Scientist: A glutamate sits on a loop in this site, close to a small hydrophobic patch. The target is a SnoaL-like domain protein from Roseovarius, and the binder is a nanobody.

The target sequence is: MPSQVEKIQNIINAHINAWCRKSAEGVANTYTKDACFIINHGEPMNGHQDIADMVNGFCDEFPDVVLRLDHSFIAGLHAVYVWTFLGTQVGTGKYVEFQGWEEWELDENLKVTSSLGWYDAEDYERQLQA

The starting nanobody is: QVQLVESGGGLVQAGGSLRLSCAASRRTGKIYAMAWFRQAPGKEREFVAKIIWFIGERTYGDSVKGRFTISRDKGKNTVYLQMDSLKPEDTAVYYCAARLVGRVYNSEEDYDYWGQGTQVTVSS

Co-folded model of the target and the binder:
């Protein structure tokens, strides 16, 4: 029987795989329907529709997206996973490869209730200008 | 094909606050980014703030960091600029801008649609 840590690691892996399949619904299902997700101290995304819009936005801009899991750290119902995003921008052909991380608070059903995403926006924009 | 309507400008004393709104009239399902720019008399148009619509990521010009907050209401296709701790140097016409597709930077060339502007005047 998998431990809670193993279950959460499996959830991170499935979440990454949903990104790579460009499944906005698959990504959103990681979160509770009232989850709050904030990227780079931005305006919050609330619930599945906002999260799906975010996934579709990135996948529309980078149809060849690959999200690679670099590291994960799990402590109880808190997790951090470090990712690398790879893709080619539609229209310009500019390639990006940038790292970030997401910090999760999970509930007892192992759904994400609160999420903070982080990446170097200046580096991302610099790569798109190159 | 998108019309942007700013509102909320006016006269305010230094140290005061003001909130600008900008509503987009178009019902397409996709706005990539919305931004605020400003232009004081005799000066070049200056980037104030932008928000990337689908992720909510916000960027601010150096002169307004810590005092201004950009936010959005996706259901109303509306962007807001909350301006706190206003200074006489903030006096300008404030313009709303929108980008529908593709990358954005902090330059006016990056935006496809513009509002007519709303005057903000900060008295000493």
């Amino acid at each position: 029987m998998p431990s809670q840590v193993e279950k959460i690691q499996n959830i991170i892996n499935a979440h990454i795989n949903a990104w790579c399949r460009k499944s906005a619904e698959g990504v959103a299902n990681t979160y509770t329907k009232d989850a709050c997700f904030i990227i780079n101290h931005g305006e919050p995304m609330n619930g599945h529709q906002d999260i799906a819009d975010m996934v579709n936005g990135f996948c529309d801009e980078f149809p060849d997206v690959v999200l690679r899991l670099d590291h994960s750290f799990i402590a109880g119902l808190h997790a951090v996973y470090v990712w690398t995003f790879l893709g080619t921008q539609v229209g310009t052909g500019k390639y990006v490869e940038f790292q970030g991380w997401e910090e999760w608070e999970l509930d007892e059903n192992l759904k994400v209730t609160s999420s903070l995403g982080w990446y170097d926006a200046e580096d991302y924009e610099r790569q798109l200008q190159a | 094909q998108v019309q942007l309507v700013e509102s909320g400008g006016g006269l305010v004393q230094a140290g005061g606050s003001l909130r600008l709104s900008c509503a987009a009239s178009r019902r397409t399902g996709k706005i990539y980014a919305m931004a605020w720019f400003r232009q004081a008399p005799g000066k070049e148009r200056e980037f104030v703030a932008k928000i990337i619509w689908f992720i909510g990521e916000r960027t601010y010009g150096d002169s307004v960091k810590g005092r201004f907050t950009i936010s959005r209401d996706k259901g109303k296709n509306t962007v807001y600029l909350q301006m706190d701790s206003l200074k006489p140097e903030d006096t300008a016409v404030y313009y709303c801008a929108a980008r529908l597709v593709g990358r954005v930077y902090n330059s006016e060339e990056d935006y496809d649609y513009w509002g007519q502007g709303t005057q903000v005047t900060v008295s000493s």

How do they meet?

Colleague: All structures and outcomes here are computed, and no experiment supports the binding predictions. Numbering runs sequentially along each chain, with no antibody scheme. That glutamate is target E43. The binder's CDR2 loop lies against it and the patch of target I39, M54 and F58, while binder K30, K50 and K74 form salt bridges with surrounding acidic residues. Each variant is compared with the baseline, the best design so far.

Scientist: What does G to Q at position 56, in CDR2, do?

Colleague: It scores below the baseline. Binder G56 makes a backbone-to-backbone hydrogen bond with target E43, and with glutamine there is no reliable pose. Glycine may allow a loop shape or close approach that a side chain hinders.

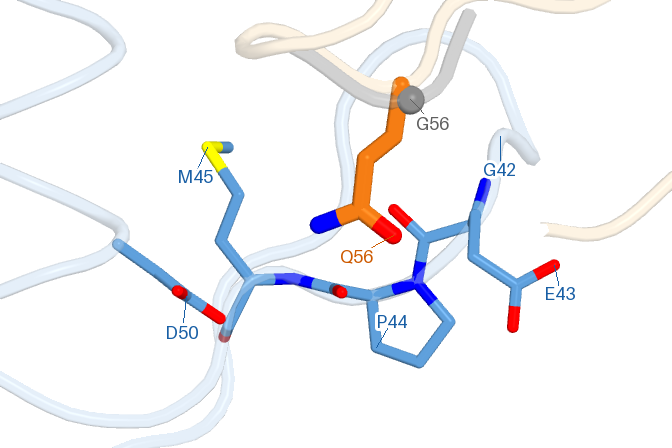
G to Q at position 56 is overlaid on the earlier pose near target E43 and M45, with the old side chain gray, the new orange and target residues blue. The close-ups each come from a single predicted structure, whose polar contacts are dashed; the description keeps to bonds found in a majority of the models.

Scientist: And R to L at position 58, in CDR2, with R to G at position 103, in CDR3?

Colleague: Predicted affinity rises, and this becomes the baseline. Binder R58 has a salt bridge to target E43 and a hydrogen bond to the target H41 backbone. Leucine gives up both but still rests against target G42. Position 103 only grazes the target before and after, and binder R72, in the framework, gains a hydrogen bond to the target P44 backbone. Neither mutation can be credited alone.

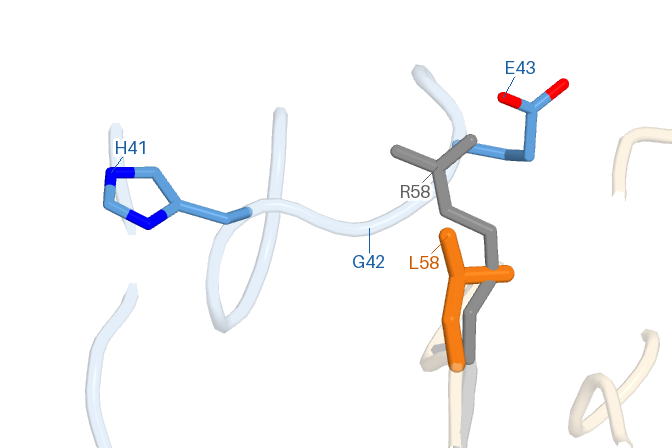
R to L at position 58 is shown with target H41, G42 and E43.

Scientist: What about K to R at position 30, in CDR1, with L to A at position 58?

Colleague: That scores far below the baseline. Binder K30 pairs with target D60 and binder L58 contacts target G42, whereas the variant cannot be placed with confidence. Arginine keeps the charge but changes its geometry, and alanine removes packing surface, so either could be responsible.

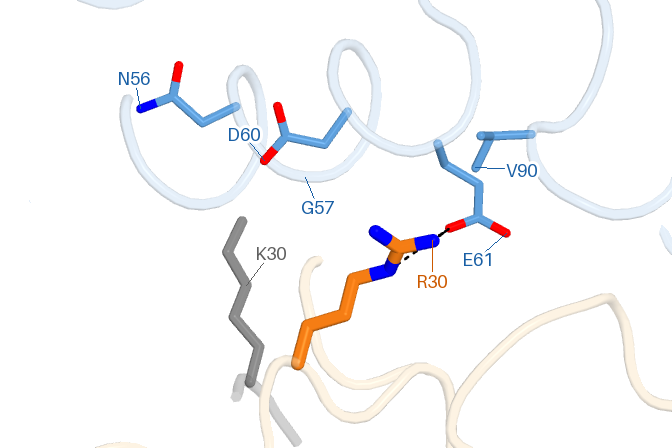
K to R at position 30 is shown near target D60 and E61.

Scientist: How does F to E at position 54, in CDR2, fare?

Colleague: Predicted affinity falls. The binder's ring covers target M54, G57 and F58 on a helix. Glutamate lies against target D53 instead, probably trading hydrophobic contact for repulsion between two negative charges.

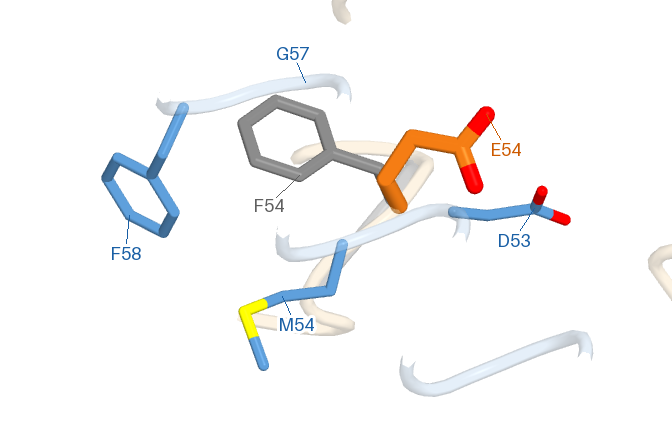
F to E at position 54 is shown with target D53, M54, G57 and F58.

Scientist: And L to G at position 58?

Colleague: It scores below the baseline. Where leucine nestles against target G42, glycine hardly reaches it. Binder I51 also loses contact with target E43, while binder S71 gains it. The leucine side chain seems to help seat CDR2 against this target loop.

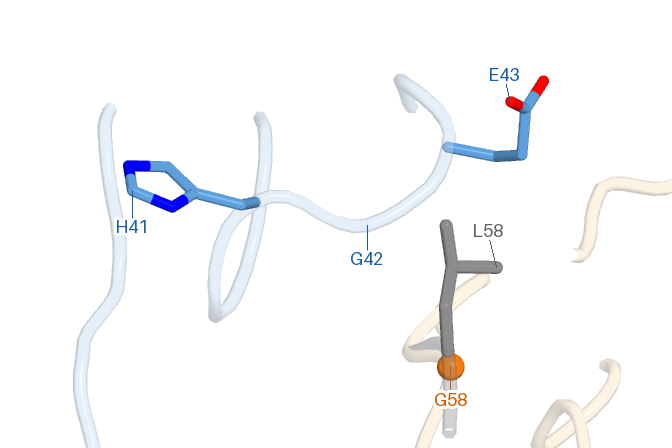
L to G at position 58 is shown beside target H41, G42 and E43.

Scientist: What happens with I to S at position 55, in CDR2?

Colleague: This variant scores above the baseline and replaces it. Isoleucine contacts target I39, M54 and F58. Serine keeps only F58, but binder E57 now packs against target I39. A smaller residue may let its neighbour settle in, even though it covers less of the hydrophobic patch itself.

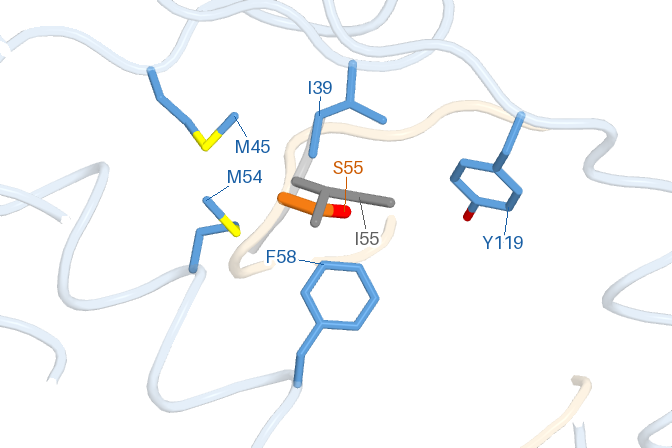
I to S at position 55 is shown among target I39, M54 and F58.

Scientist: And N to D at position 106, in CDR3?

Colleague: Predicted affinity is about unchanged, so the baseline stays. A hydrogen bond to target E125 gives way to a negative charge near that glutamate. Binder V104 loses contact with target L128 and Q129, while binder Y105 picks up the latter. The contacts don't explain why this costs so little.

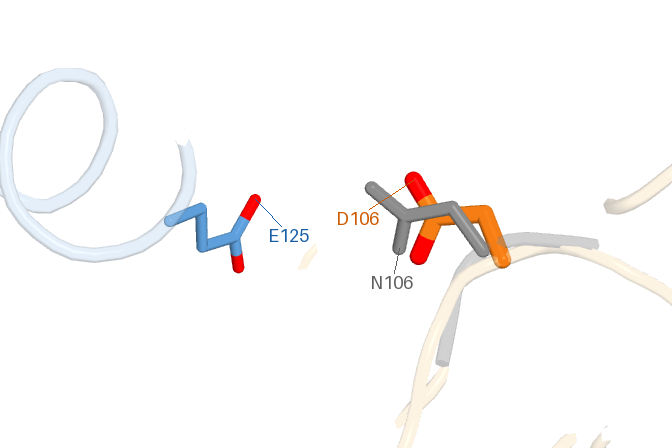
N to D at position 106 is shown beside target E125.

Scientist: What of K to L at position 50 with G to P at position 56, both in CDR2?

Colleague: Predicted affinity falls sharply. The baseline has binder K50 paired with target E125 and binder G56 bonded to target E43, but the variant has no dependable pose. Leucine cannot form a salt bridge, and proline restricts the backbone and lacks an amide hydrogen. Their effects can't be separated here.

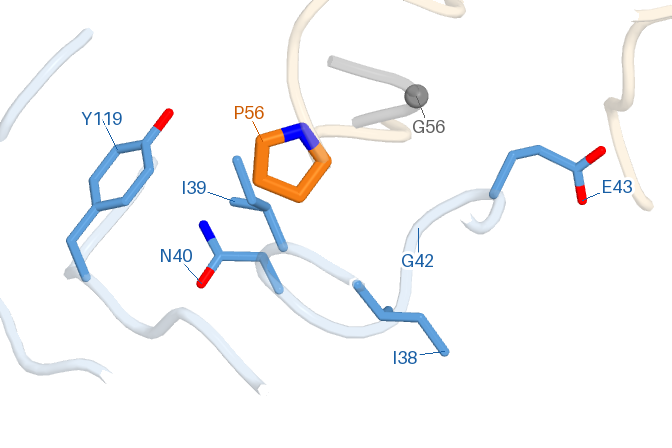
G to P at position 56 is overlaid on the earlier pose near target I39, G42 and E43.

Scientist: How about F to L at position 54?

Colleague: It scores far below the baseline. Phenylalanine lies on target M54 and G57, whereas leucine contacts target D53. Binder Y32 loses its hydrogen bond and packing with target E61, and binder R72 its bond to target P44, though binder G102 gains a backbone bond to target Q89. Hydrophobicity alone appears insufficient, and the ring's shape may matter.

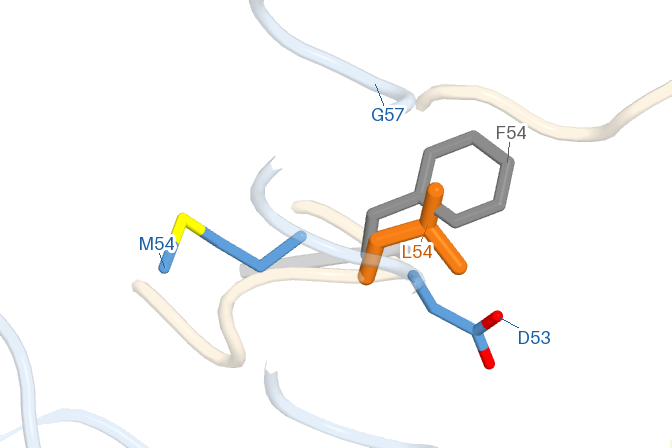
F to L at position 54 is shown with target D53, M54 and G57.

Scientist: And Y to L at position 32, in CDR1, with F to I at position 54?

Colleague: Predicted affinity falls a long way. No trustworthy pose emerges. Leucine lacks the hydroxyl available to binder Y32, which hydrogen-bonds to target E61, and isoleucine offers no flat ring for target M54 and G57. Both losses may contribute.

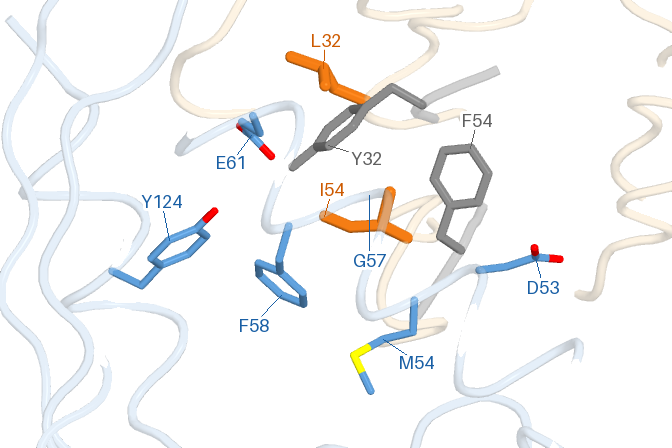
F to I at position 54 and Y to L at position 32 are shown with target M54, G57 and E61.

Scientist: What does V to T at position 101, in CDR3, do?

Colleague: Predicted affinity rises, and the mutation joins the baseline. Threonine is similar in size to valine but more polar. Neither has a lasting contact with the target, so the contacts leave this gain unexplained.

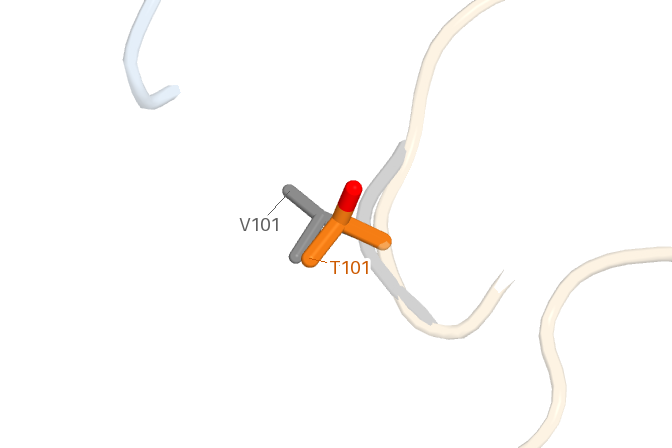
V to T at position 101 is shown, with no target residue close enough to draw.

Scientist: And E to P at position 57, in CDR2?

Colleague: That scores far below the baseline. Binder E57 rests against target I39 and Y119 and hydrogen-bonds to the latter, while the proline variant finds no convincing placement. Proline's side chain cannot make such a bond, and its rigidity may distort the loop.

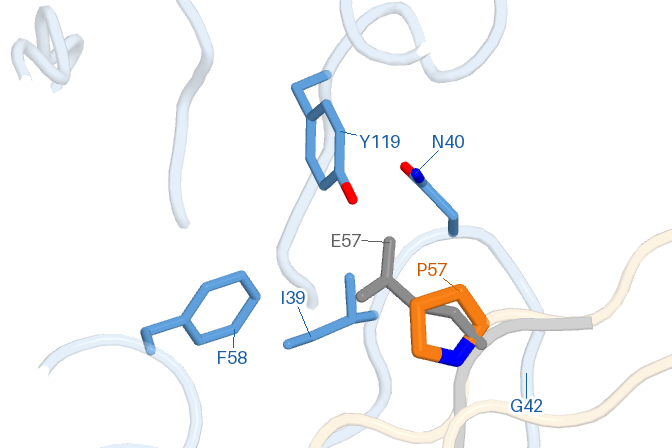
E to P at position 57 is overlaid on the earlier pose near target I39, N40 and Y119.

Scientist: What does F to E at position 54 do on the present baseline?

Colleague: Predicted affinity falls steeply. Glutamate again leaves target M54 and G57 for the like-charged target D53, and binder S55 loses contact with target F58. With only serine next door, the binder may depend more on the ring to cover this patch.

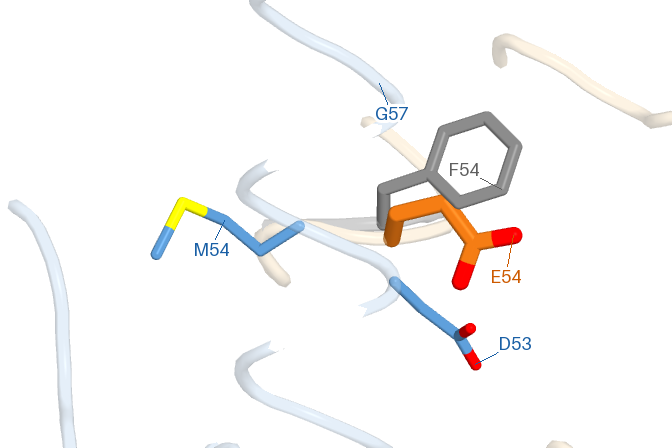
F to E at position 54 is shown beside target D53, M54 and G57.

Scientist: And F to Y at position 54?

Colleague: It scores about level with the baseline, which keeps phenylalanine. Tyrosine preserves contact with target M54 and G57, adds target F58 and hydrogen-bonds to target E61. Binder E57 also gains a bond to target N40. The aromatic ring seems to be what counts, as the extra bonds bring no clear predicted benefit.

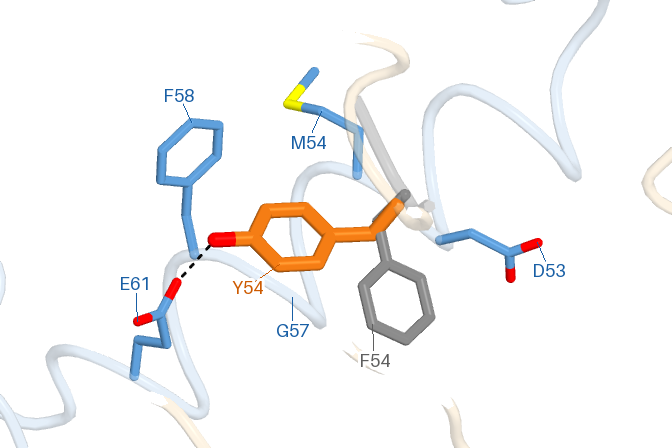
F to Y at position 54 is shown with target M54, G57, F58 and E61.

Scientist: How does Y to K at position 105, in CDR3, fare?

Colleague: It scores below the baseline. Neither residue holds a stable target contact here, but binder G103 loses its backbone hydrogen bond to target E61, and binder V104 comes away from target L128. Tyrosine may support the CDR3 shape that positions those neighbours.

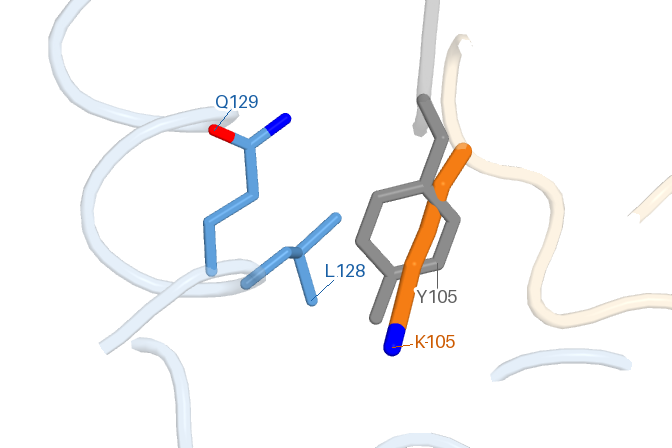
Y to K at position 105 is shown near target L128 and Q129.

Scientist: What about G to Q at position 56 with Y to L at position 105?

Colleague: There is a large fall in predicted affinity. Glutamine keeps the backbone bond to target E43 and packs against target E43 and M45, and binder E57 gains a bond to target N40. However, binder I51 and R72 lose their packing with target E43, and R72 its bond to target P44. Position 105 still has no persistent contact. Glutamine may crowd out other binder residues, though the leucine could share the blame.

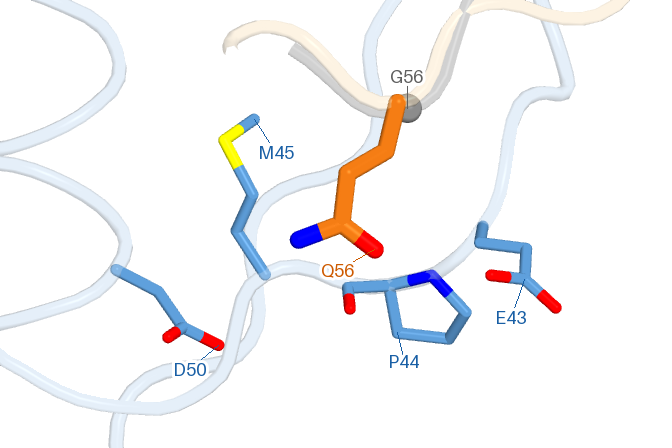
G to Q at position 56 is shown with target E43, P44 and M45.

Scientist: And G to Y at position 56 with G to R at position 103?

Colleague: The pair scores far below the baseline. Tyrosine makes the same contacts as glutamine, with the same losses at binder I51 and R72 and the same gain at binder E57. Arginine trades glycine's backbone bond to target E61 for contact with target L128, and binder Y105 now touches target E125. Crowding at position 56 is again plausible, but this variant doesn't isolate it.

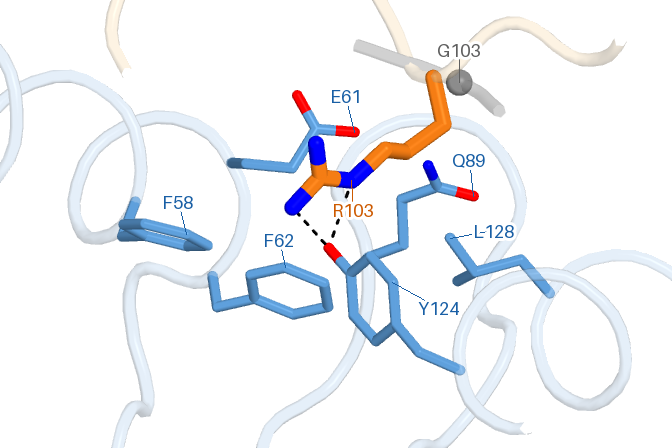
G to R at position 103 is shown among target E61, Q89 and L128.

Scientist: What happens with S to K at position 55?

Colleague: Predicted affinity falls. Lysine retains contact with target F58 and adds a hydrogen bond to target Y119, but binder E57 stops packing against target I39 and Y119. The salt bridge from binder K30 to target D60 also goes. Like isoleucine, lysine may take up room that its neighbour needs.

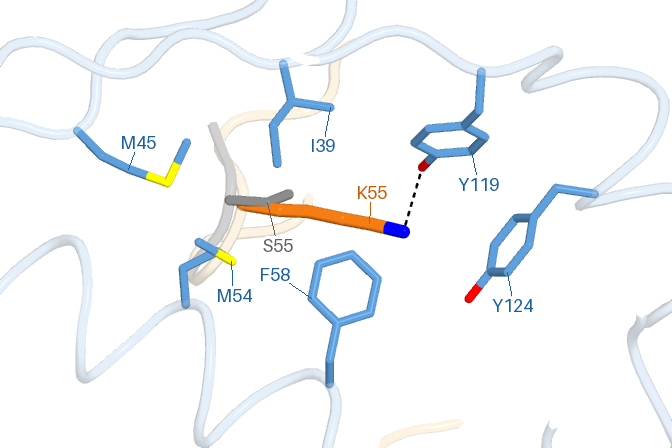
S to K at position 55 is shown with target I39, F58 and Y119.

Scientist: Which design comes out best overall?

Colleague: The one carrying I to S at position 55, R to L at position 58, V to T at position 101 and R to G at position 103. It scores far above the start, and its interface is predicted with confidence.

Its sequence is: QVQLVESGGGLVQAGGSLRLSCAASRRTGKIYAMAWFRQAPGKEREFVAKIIWFSGELTYGDSVKGRFTISRDKGKNTVYLQMDSLKPEDTAVYYCAARLTGGVYNSEEDYDYWGQGTQVTVSS

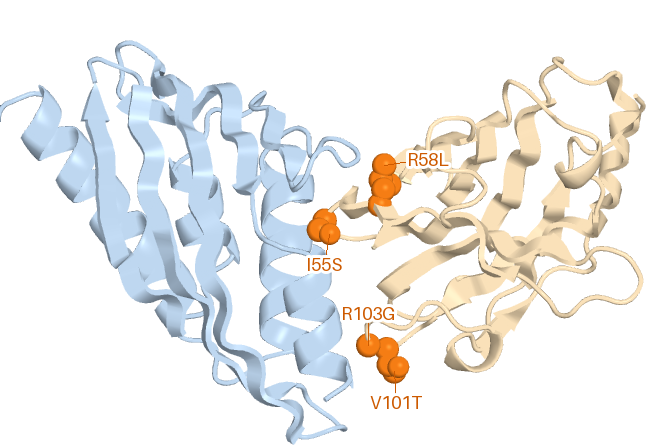
The whole final complex is shown with the target pale blue, the binder pale orange and side chains that differ from the start as orange spheres.

Scientist: So what does this target want from a binder?

Colleague: The predictions favor an interface centred on CDR2. On the binder, that means an aromatic ring at position 54 over target M54 and G57, a small serine at 55 beside target F58, and glycine at 56, bonded to the target E43 backbone. Binder E57 meets target I39 and Y119, binder L58 covers target G42, and binder I51 and R72 flank target E43.

Around that core, the best design keeps binder K30 paired with target D60, binder K50 with target E125, and binder K74 with target D50 and D53, though no variant tests these alone. In CDR3, the predictions favor T101 and Y105, apparently indirectly, with G103 bonding to target E61 and V104 touching target L128.

They disfavor acidic or aliphatic residues at binder position 54, bulk at 55 or 56, proline at 57, glycine at 58 and lysine at 105. Above all, they favor keeping the ring at 54 and leaving room beside it, since added contacts there tend to come at the expense of existing ones.